The target is a toxin from Pasteurellaceae, possibly a single domain of it.

Target sequence: MYKLSALAHRDFLNILDYTENHFGAAQADSYAASLENTLNTLADSPLIGKKYTDLMGNPIMRFPHQQHMIFYRVRQNDIFVVRILHQQMETKLHITYN

Starting antibody Fv, with VH and VL each numbered sequentially: VH: QVQLQESGPGLVKPSETLSLTCTVSGFSPNWFNIHWVRQAPGKGLEWLGVIVPDGVANYNTPFTSRLTISVDTSKNQFSLKLSSVTAADTAVYYCARMRSHAFAHWGQGTLVTVSS VL: EIVLTQSPDFQSVTPKEKVTITCRASQSIGKALHWYQQKPDQSPKLLIKHASTLHSGIPSRFSGSGSGTDFTLTINSLEAEDAATYYCQQSDELPLTFGQGTKLEIK

Here is the predicted structure of the unmutated complex.
């Protein structure tokens, strides 16, 4: 199974709140289900993501899910989700760290 | 119990398209990750590719131009199509599900022979 | 792509003996190495995951060790039903790759 960092947990909840406020409860429920399914799939087959490097030079993976980018580390038996950012935020984060 | 079953024609003519189906049961269709692996007679195992929810597929490099892996989630069916086949594509074809980075569940395999 | 080289390609062994099969990776893969058993006309069967973790239902005579580039599968008291071909497989990067196999026969 996957594990969320504290920041990724907040990211997940913020995504659902935004979706519900702008698109309604049904869309938020659908997005939550699809996002959780993607996270579970990554926990089993983590190499479908792309390699990336964090600010400390440590390997990290990224995988797109609709309008967001999932950043995670591969662990022996699962994944550790570091952040779930809107894809525009991912671009700004990349620029800032370079 | 997780079960995977490959099916399709046993004989395919050269230059035609090999088409296989993997039918799965015993796990949530929303958490699937189905890999295809083949084994030529008397040879080792060769990974072909994987498909995951939302139709995302990754293919082994030699197959990127000939291989299509797809899914019909309403039927829990996964398809493999390999175009322009030659005798070199004769093999037993497996579908397999990865759990925690290892292939924990395998179909029984289906032999496909490419011959005139 | 990561090449896995198994040794030996073939081994004929007496029942009750200890058998050792090695797998060497062309680059470090940490513990992302798994072992499978395949009997004639059967699908591969997972034995060991993550270099040393015994898969559920596999007899304790099987064990695995190693990390980085050098890995070992050990059968501590060979049984007749262990006659099979054994494969290692890496999950460190795509494409996923298998070793060429080690065939064990019983004498």
């Amino acid at each position: 199974m996957y594990k969320l960092s504290a920041l990724a947990h907040r990211d997940f909840l913020n995504i659902l709140d935004y979706t519900e406020n702008h698109f309604g409860a049904a869309q938020a429920d659908s997005y939550a289900a699809s996002l959780e399914n993607t996270l579970n799939t990554l926990a089993d087959s983590p190499l479908i993501g792309k390699k990336y490097t964090d600010l400390m030079g440590n390997p990290i993976m990224r995988f797109p899910h609709q309008q967001h980018m999932i950043f995670y580390r591969v662990r022996q038996n699962d994944i550790f989700v570091v952040r779930i950012l809107h894809q525009q935020m991912e671009t700004k984060l990349h620029i800032t760290y370079n | 119990q997780v079960q995977l079953q490959e099916s399709g024609p046993g004989l395919v003519k050269p230059s035609e398209t090999l088409s296989l189906t993997c039918t799965v049961s015993g796990f949530s269709p929303n958490w699937f990750n189905i890999h295809w692996v083949r084994q030529a007679p008397g040879k080792g195992l060769e990974w072909l590719g994987v498909i995951v929810p939302d139709g995302v597929a990754n293919y082994n490099t030699p197959f990127t131009s000939r291989l299509t892996i797809s899914v019909d989630t309403s039927k829990n069916q996964f398809s493999l199509k390999l175009s322009s086949v030659t005798a070199a594509d004769t093999a037993v074809y497996y579908c397999a599900r990865m759990r925690s980075h290892a292939f924990a569940h395998w179909g029984q395999g289906t032999l496909v022979t490419v011959s005139s | 792509e990561i090449v896995l080289t198994q040794s030996p390609d073939f081994q004929s062994v007496t029942p009750k003996e200890k058998v050792t099969i090695t797998c060497r990776a062309s680059q470090s893969i940490g513990k992302a190495l798994h072992w499978y058993q395949q009997k004639p006309d059967q699908s591969p069967k997972l034995l060991i995951k993550h270099a040393s973790t015994l898969h559920s239902g596999i007899p304790s005579r099987f064990s695995g060790s190693g990390s980085g580039t050098d890995f070992t599968l050990t059968i501590n008291s060979l049984e007749a039903e262990d006659a099979a071909t054994y494969y290692c497989q890496q999950s460190d990067e795509l494409p996923l790759t298998f070793g060429q196999g080690t065939k064990l026969e019983i004498k």

Every structure and every effect on binding here is computed rather than measured.

## Trial 1: VH N58->G

Q: VH N58 grazes target I48. Does N58->G compromise binding?

A: Yes, predicted binding is compromised, so the starting Fv remains the working design. No reliable pose emerges. Glycine removes the side chain and loosens the backbone, and either could be costly.

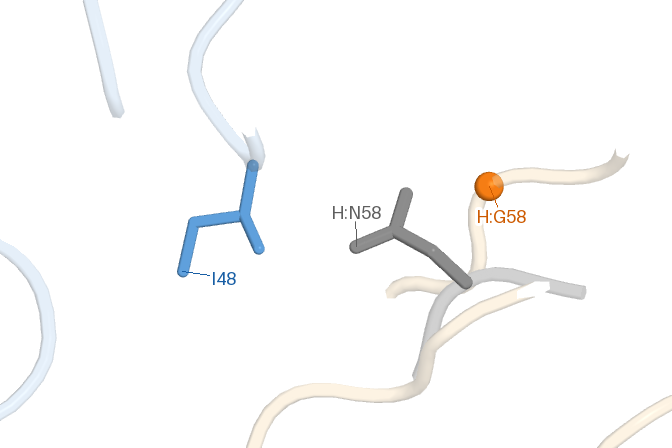
VH N58->G beside target I48, with the old side chain in gray, the new residue in orange and the target in blue. The close-ups each come from a single predicted structure, whose polar contacts are dashed; the text follows the consensus of the predictions, so the two can differ.

## Trial 2: VH N58->M

Q: With methionine at that same spot beside target I48, is the VH N58->M variant predicted to be the better binder?

A: No, it is predicted worse, again without a dependable pose. Since a hydrophobic side chain also loses ground, asparagine's polarity may matter.

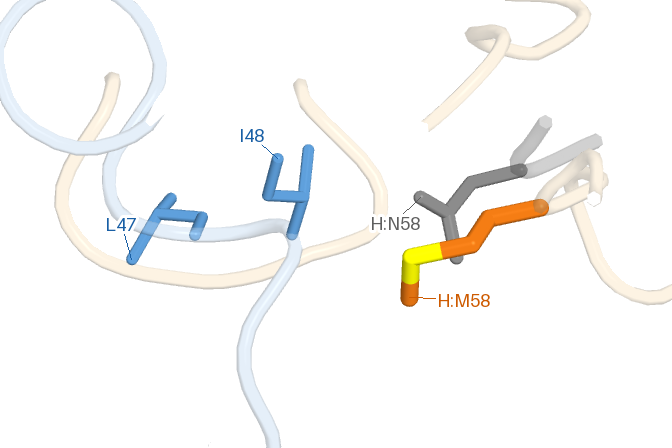
VH N58->M with target L47 and I48.

## Trial 3: VH W31->S

Q: VH W31, in CDR-H1, rests against target N40. Suppose we swap in W31->S. Would that be an upgrade?

A: Yes, a predicted upgrade, and it enters the working design. Serine sits against target N37 and hydrogen-bonds to its backbone and to target T41. A small hydroxyl probably suits this polar stretch of helix better than a bulky indole. Elsewhere, VH H101 gains packing and a hydrogen bond with target D78, while VL H50 loses its hydrogen bond to target N77.

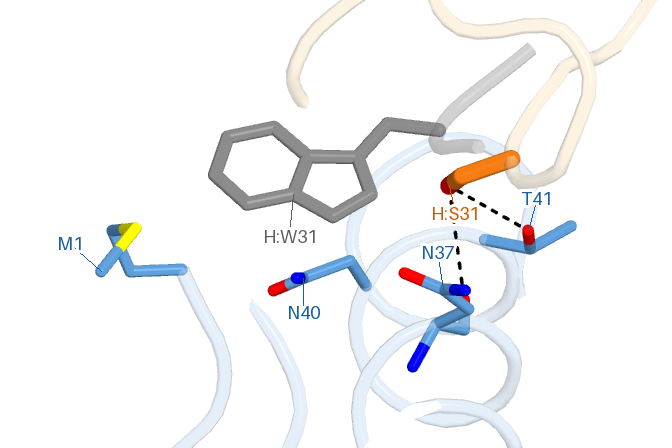
VH W31->S with target N37, N40 and T41.

## Trial 4: VH V56->M and H101->F

Q: VH V56 leans on target F63. VH H101, in CDR-H3, hydrogen-bonds to the target backbone at A43, D44, Q76 and D78, and nestles against P46, N77 and D78. What is the net effect of V56->M plus H101->F?

A: A large net loss in predicted binding, with no trustworthy pose. Phenylalanine cannot make histidine's side-chain hydrogen bonds, a plausible cause, but this trial cannot separate the substitutions.

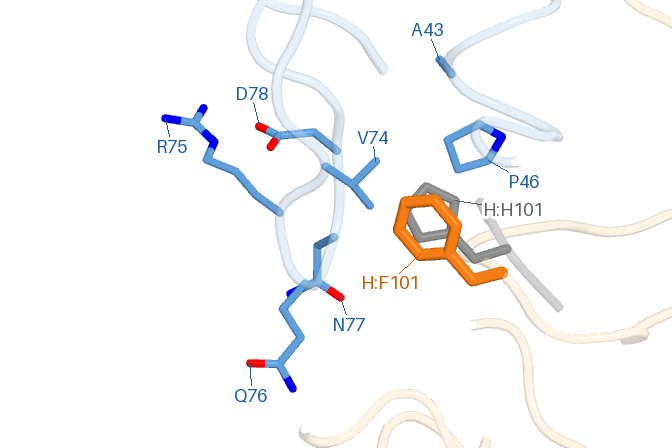
VH H101->F with target A43, P46 and V74 through D78.

## Trial 5: VH R99->N

Q: VH R99, in CDR-H3, forms a salt bridge with target D44. Could R99->N boost affinity?

A: No, it is predicted to reduce binding. The variant cannot be placed with confidence, but a short, neutral asparagine cannot keep the charge pairing, which likely explains the drop.

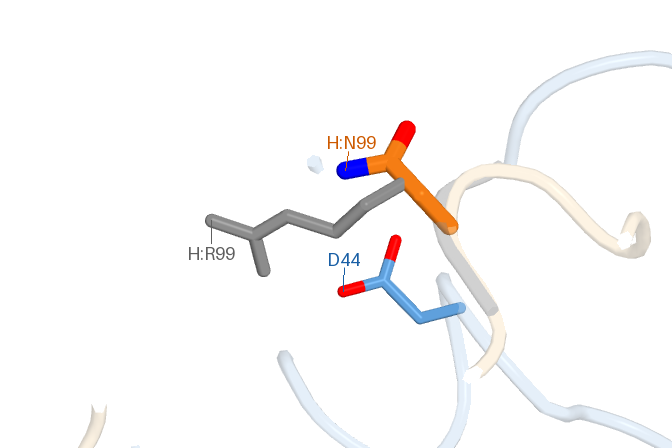
VH R99->N with target D44.

## Trial 6: VH P53->Y and V56->N

Q: In CDR-H2, VH P53 brushes target T41 and VH V56 lies against target F63. Is P53->Y with V56->N worth it?

A: Not for binding: little change is expected, and neither is kept. The tyrosine finds no stable partner, and the asparagine only skims F63. VH S31 trades its hydrogen bonds to target N37 and T41 for a bond from its own backbone to T41. Both substituted positions seem fairly tolerant, though opposing effects could cancel.

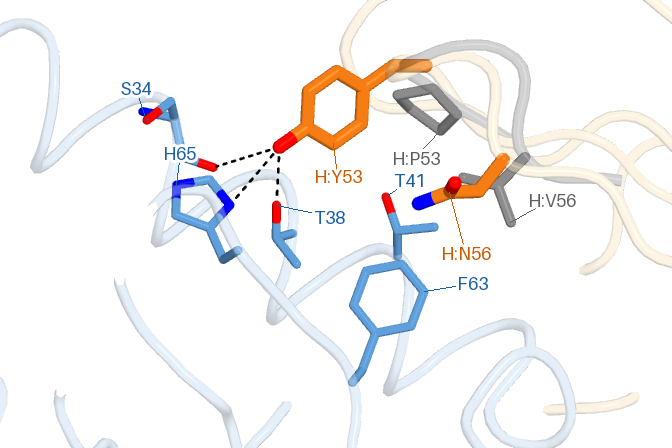
VH P53->Y and V56->N with target T38, T41, F63 and H65.

## Trial 7: VH V56->H

Q: VH V56 still rests on target F63. Tell me, does V56->H compromise binding?

A: It doesn't; it strengthens predicted binding and joins the working design. Histidine keeps the F63 contact, and its flat ring may fit that aromatic neighbor better than branched valine does. The gain comes despite lost hydrogen bonds from VH S31 to target N37 and T41, and from VH N33 to target S45.

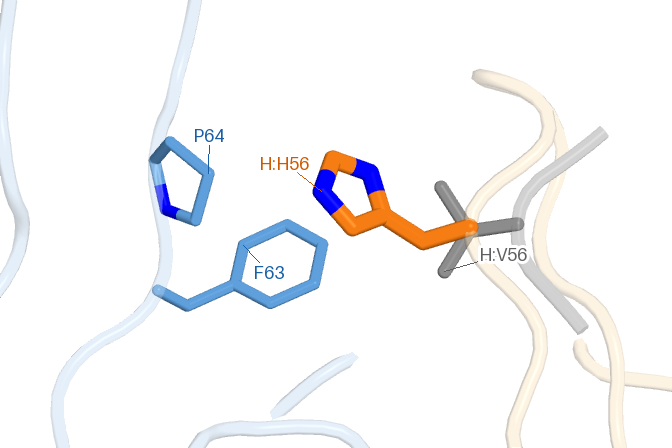
VH V56->H with target F63 and P64.

## Trial 8: VH P53->E

Q: VH P53 now has no consistent target contact. Is the P53->E variant predicted to be the better binder?

A: Yes, predicted better, and it is carried forward. Glutamate has no consistent contact here either, although VH H101 adds packing against target D44. The contacts offer no clear explanation; replacing a rigid proline may let the loop settle differently.

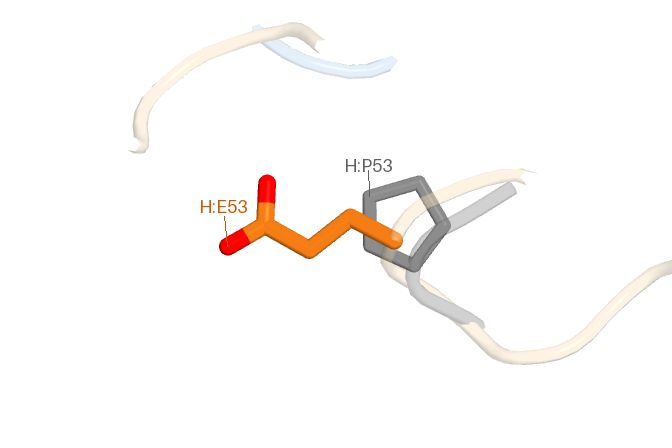
VH P53->E, with no target residue near enough to draw.

## Trial 9: VH D54->S

Q: VH D54, in CDR-H2, just reaches target F63. Would swapping in D54->S be an upgrade?

A: No, the prediction is more of a wash, so aspartate stays. Serine makes the same faint contact, and VH H101 loses its packing on target D44. The charge at this position appears to matter little.

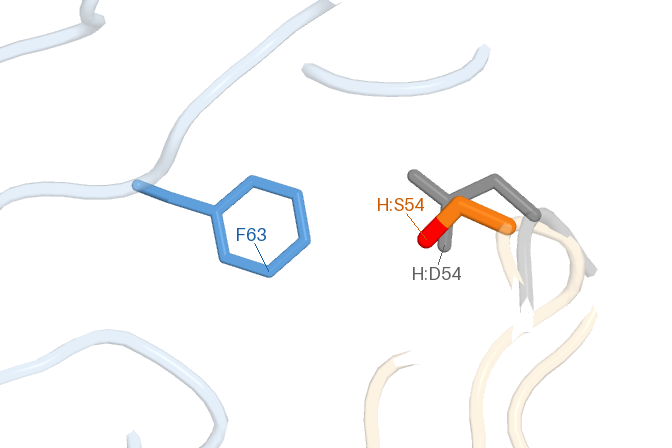
VH D54->S with target F63.

## Trial 10: VH N58->E

Q: In the working design, VH N58 now sits against target I48. What is the net effect of N58->E?

A: Essentially no net effect is predicted, and asparagine is retained. Glutamate touches I48 only lightly. Its tolerance, where glycine and methionine fare worse, suggests a preference for polar side chains, though those trials use an earlier design.

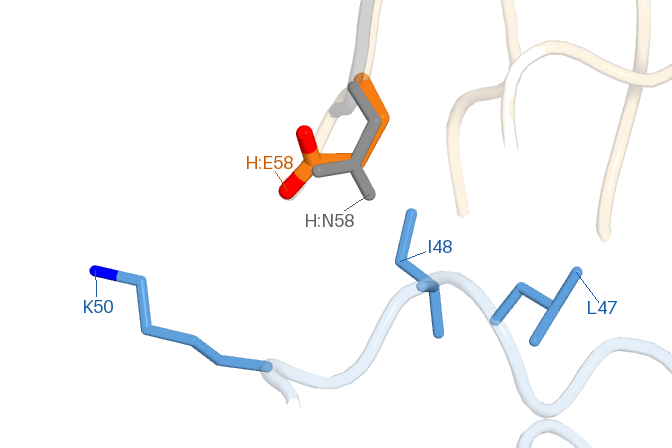
VH N58->E with target L47, I48 and K50.

## Trial 11: VL K31->Q and T53->L

Q: VL K31, in CDR-L1, grazes target Q76, while VL T53, in CDR-L2, has no lasting target contact. Could K31->Q with T53->L boost affinity?

A: No, the pair is expected to reduce binding. Both new residues merely brush Q76, and VH H101 loses its packing on target D44. Removing a charge or exposing a leucine might hurt, but neither is tested alone.

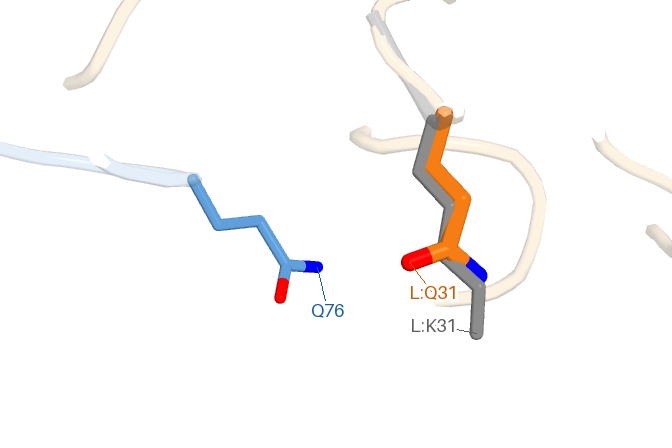
VL K31->Q with target Q76.

## Trial 12: VH P29->D and VL D92->K

Q: VH P29, in CDR-H1, has no stable target contact, and VL D92, in CDR-L3, skims target L47. Are P29->D and D92->K worth making together?

A: Probably, yes. A gain in binding is predicted, and both enter the working design. Their own contacts are unchanged, but VH S31 regains its hydrogen bonds to target N37 and T41 and also reaches the T41 backbone. Replacing the nearby proline might reposition CDR-H1, though the credit cannot be assigned to either substitution.

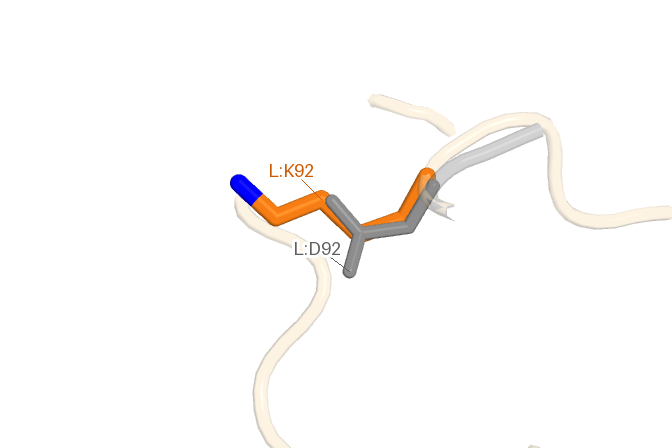
VL D92->K, with no target residue within drawing range.

## Trial 13: VH H101->F

Q: VH H101 bonds to the target backbone at A43, D44, Q76 and D78, with target P46 and N77 alongside. Does H101->F alone compromise binding?

A: Yes, modelled binding is compromised. Phenylalanine fits against target A43, P46, V74 and D78 and keeps the backbone-to-backbone bond with D44, but the other hydrogen bonds vanish. Packing of VH N58 on target I48 and VL H50 on target Q76 also goes. Hydrophobic contact apparently cannot replace a polar ring here.

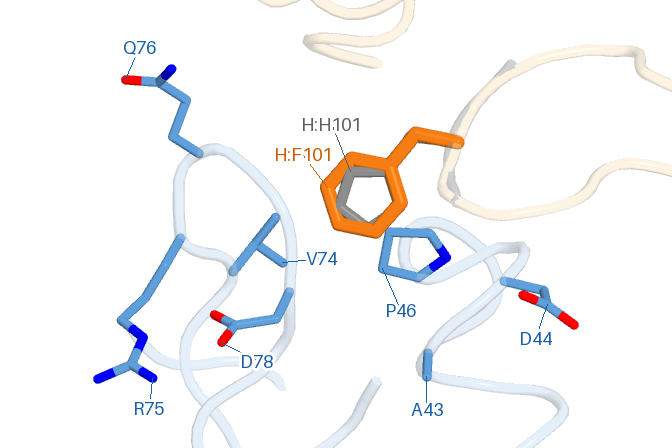
VH H101->F with target A43, D44, P46, V74 and D78.

## Trial 14: VH M98->K and H101->R

Q: VH M98, in CDR-H3, lies against target D44 and S45, while VH H101 links the target backbone around A43 and Q76. Is the variant with M98->K and H101->R predicted to bind better?

A: No, it is predicted far worse, and no convincing pose results. Long, positively charged side chains may be hard to accommodate in this close-fitting region, though their separate costs are unresolved here.

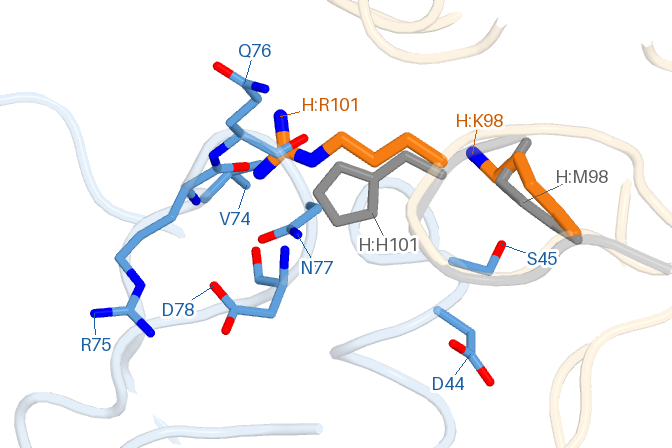
VH M98->K and H101->R laid onto the earlier design's pose, with target D44, S45 and V74 through D78.

## Trial 15: VH F32->E

Q: VH F32, in CDR-H1, makes glancing contact with target T41. Suppose we swap in F32->E. Is that an upgrade?

A: No, a large predicted downgrade. Glutamate holds no steady contact, the pose shifts, and VH S31 loses its hydrogen bonds to target N37 and T41. The phenylalanine probably braces the loop, a job ill suited to a charged side chain.

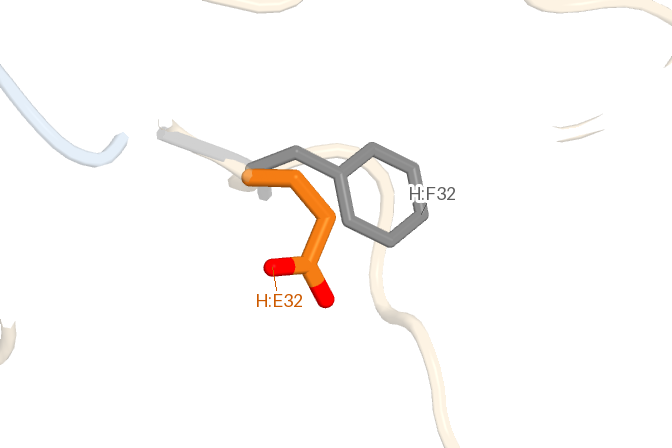
VH F32->E, with the old binder laid onto the new pose and no target residue close enough to show.

## Trial 16: VH H101->R

Q: VH H101 still holds the target backbone at A43, D44, Q76 and D78. What is the net effect of H101->R alone?

A: A net loss in predicted binding, though smaller than when paired with VH M98->K. Arginine keeps the target P46 contact and bonds to the backbone at D44, R75 and Q76, but gives up A43 and D78. VL H50 loses its hold on target Q76, as does VH N58 on target I48. Together with the phenylalanine result, this suggests the site needs both compact shape and hydrogen bonding.

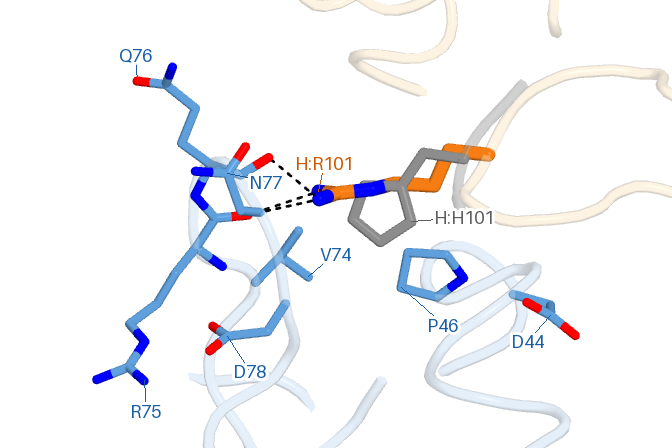
VH H101->R with target D44, P46 and V74 through D78.

## What the predictions favor

The best design comes from trial 12 and is predicted to bind far better than the start. It carries VH P29->D, W31->S, P53->E and V56->H, plus VL D92->K.

Final sequence: VH: QVQLQESGPGLVKPSETLSLTCTVSGFSDNSFNIHWVRQAPGKGLEWLGVIVEDGHANYNTPFTSRLTISVDTSKNQFSLKLSSVTAADTAVYYCARMRSHAFAHWGQGTLVTVSS VL: EIVLTQSPDFQSVTPKEKVTITCRASQSIGKALHWYQQKPDQSPKLLIKHASTLHSGIPSRFSGSGSGTDFTLTINSLEAEDAATYYCQQSKELPLTFGQGTKLEIK

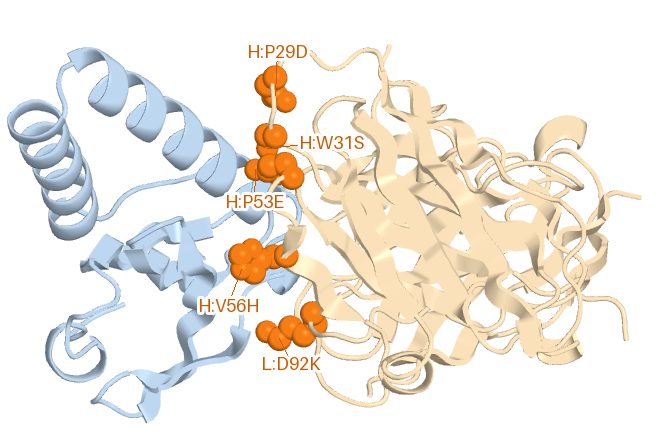
The final complex, with the target pale blue, the binder pale orange and side chains that differ from the start as orange spheres.

The predictions favor an interface anchored by CDR-H3: histidine at VH 101 bonding to the target backbone, arginine at VH 99 pairing with target D44, and methionine at VH 98 against target D44 and S45.

Around that core, they favor a small polar residue at VH 31 for target N37 and T41, a supporting phenylalanine at VH 32, histidine at VH 56 against target I48, F63 and P64, and a polar side chain at VH 58. Glutamate is preferred to proline at VH 53, and hydrogen-bonds to target T41 in the final model. Other modelled contacts go untested: VH H35 with target S45, VL H50 with target Q76 and N77, VL E93 with target K51, and VL L94 with target L47.

The predictions argue against phenylalanine or arginine at VH 101, losing the VH 99 salt bridge, tryptophan at VH 31, and glycine or methionine at VH 58. They also weigh heavily against glutamate at VH 32, even though that position hardly touches the target.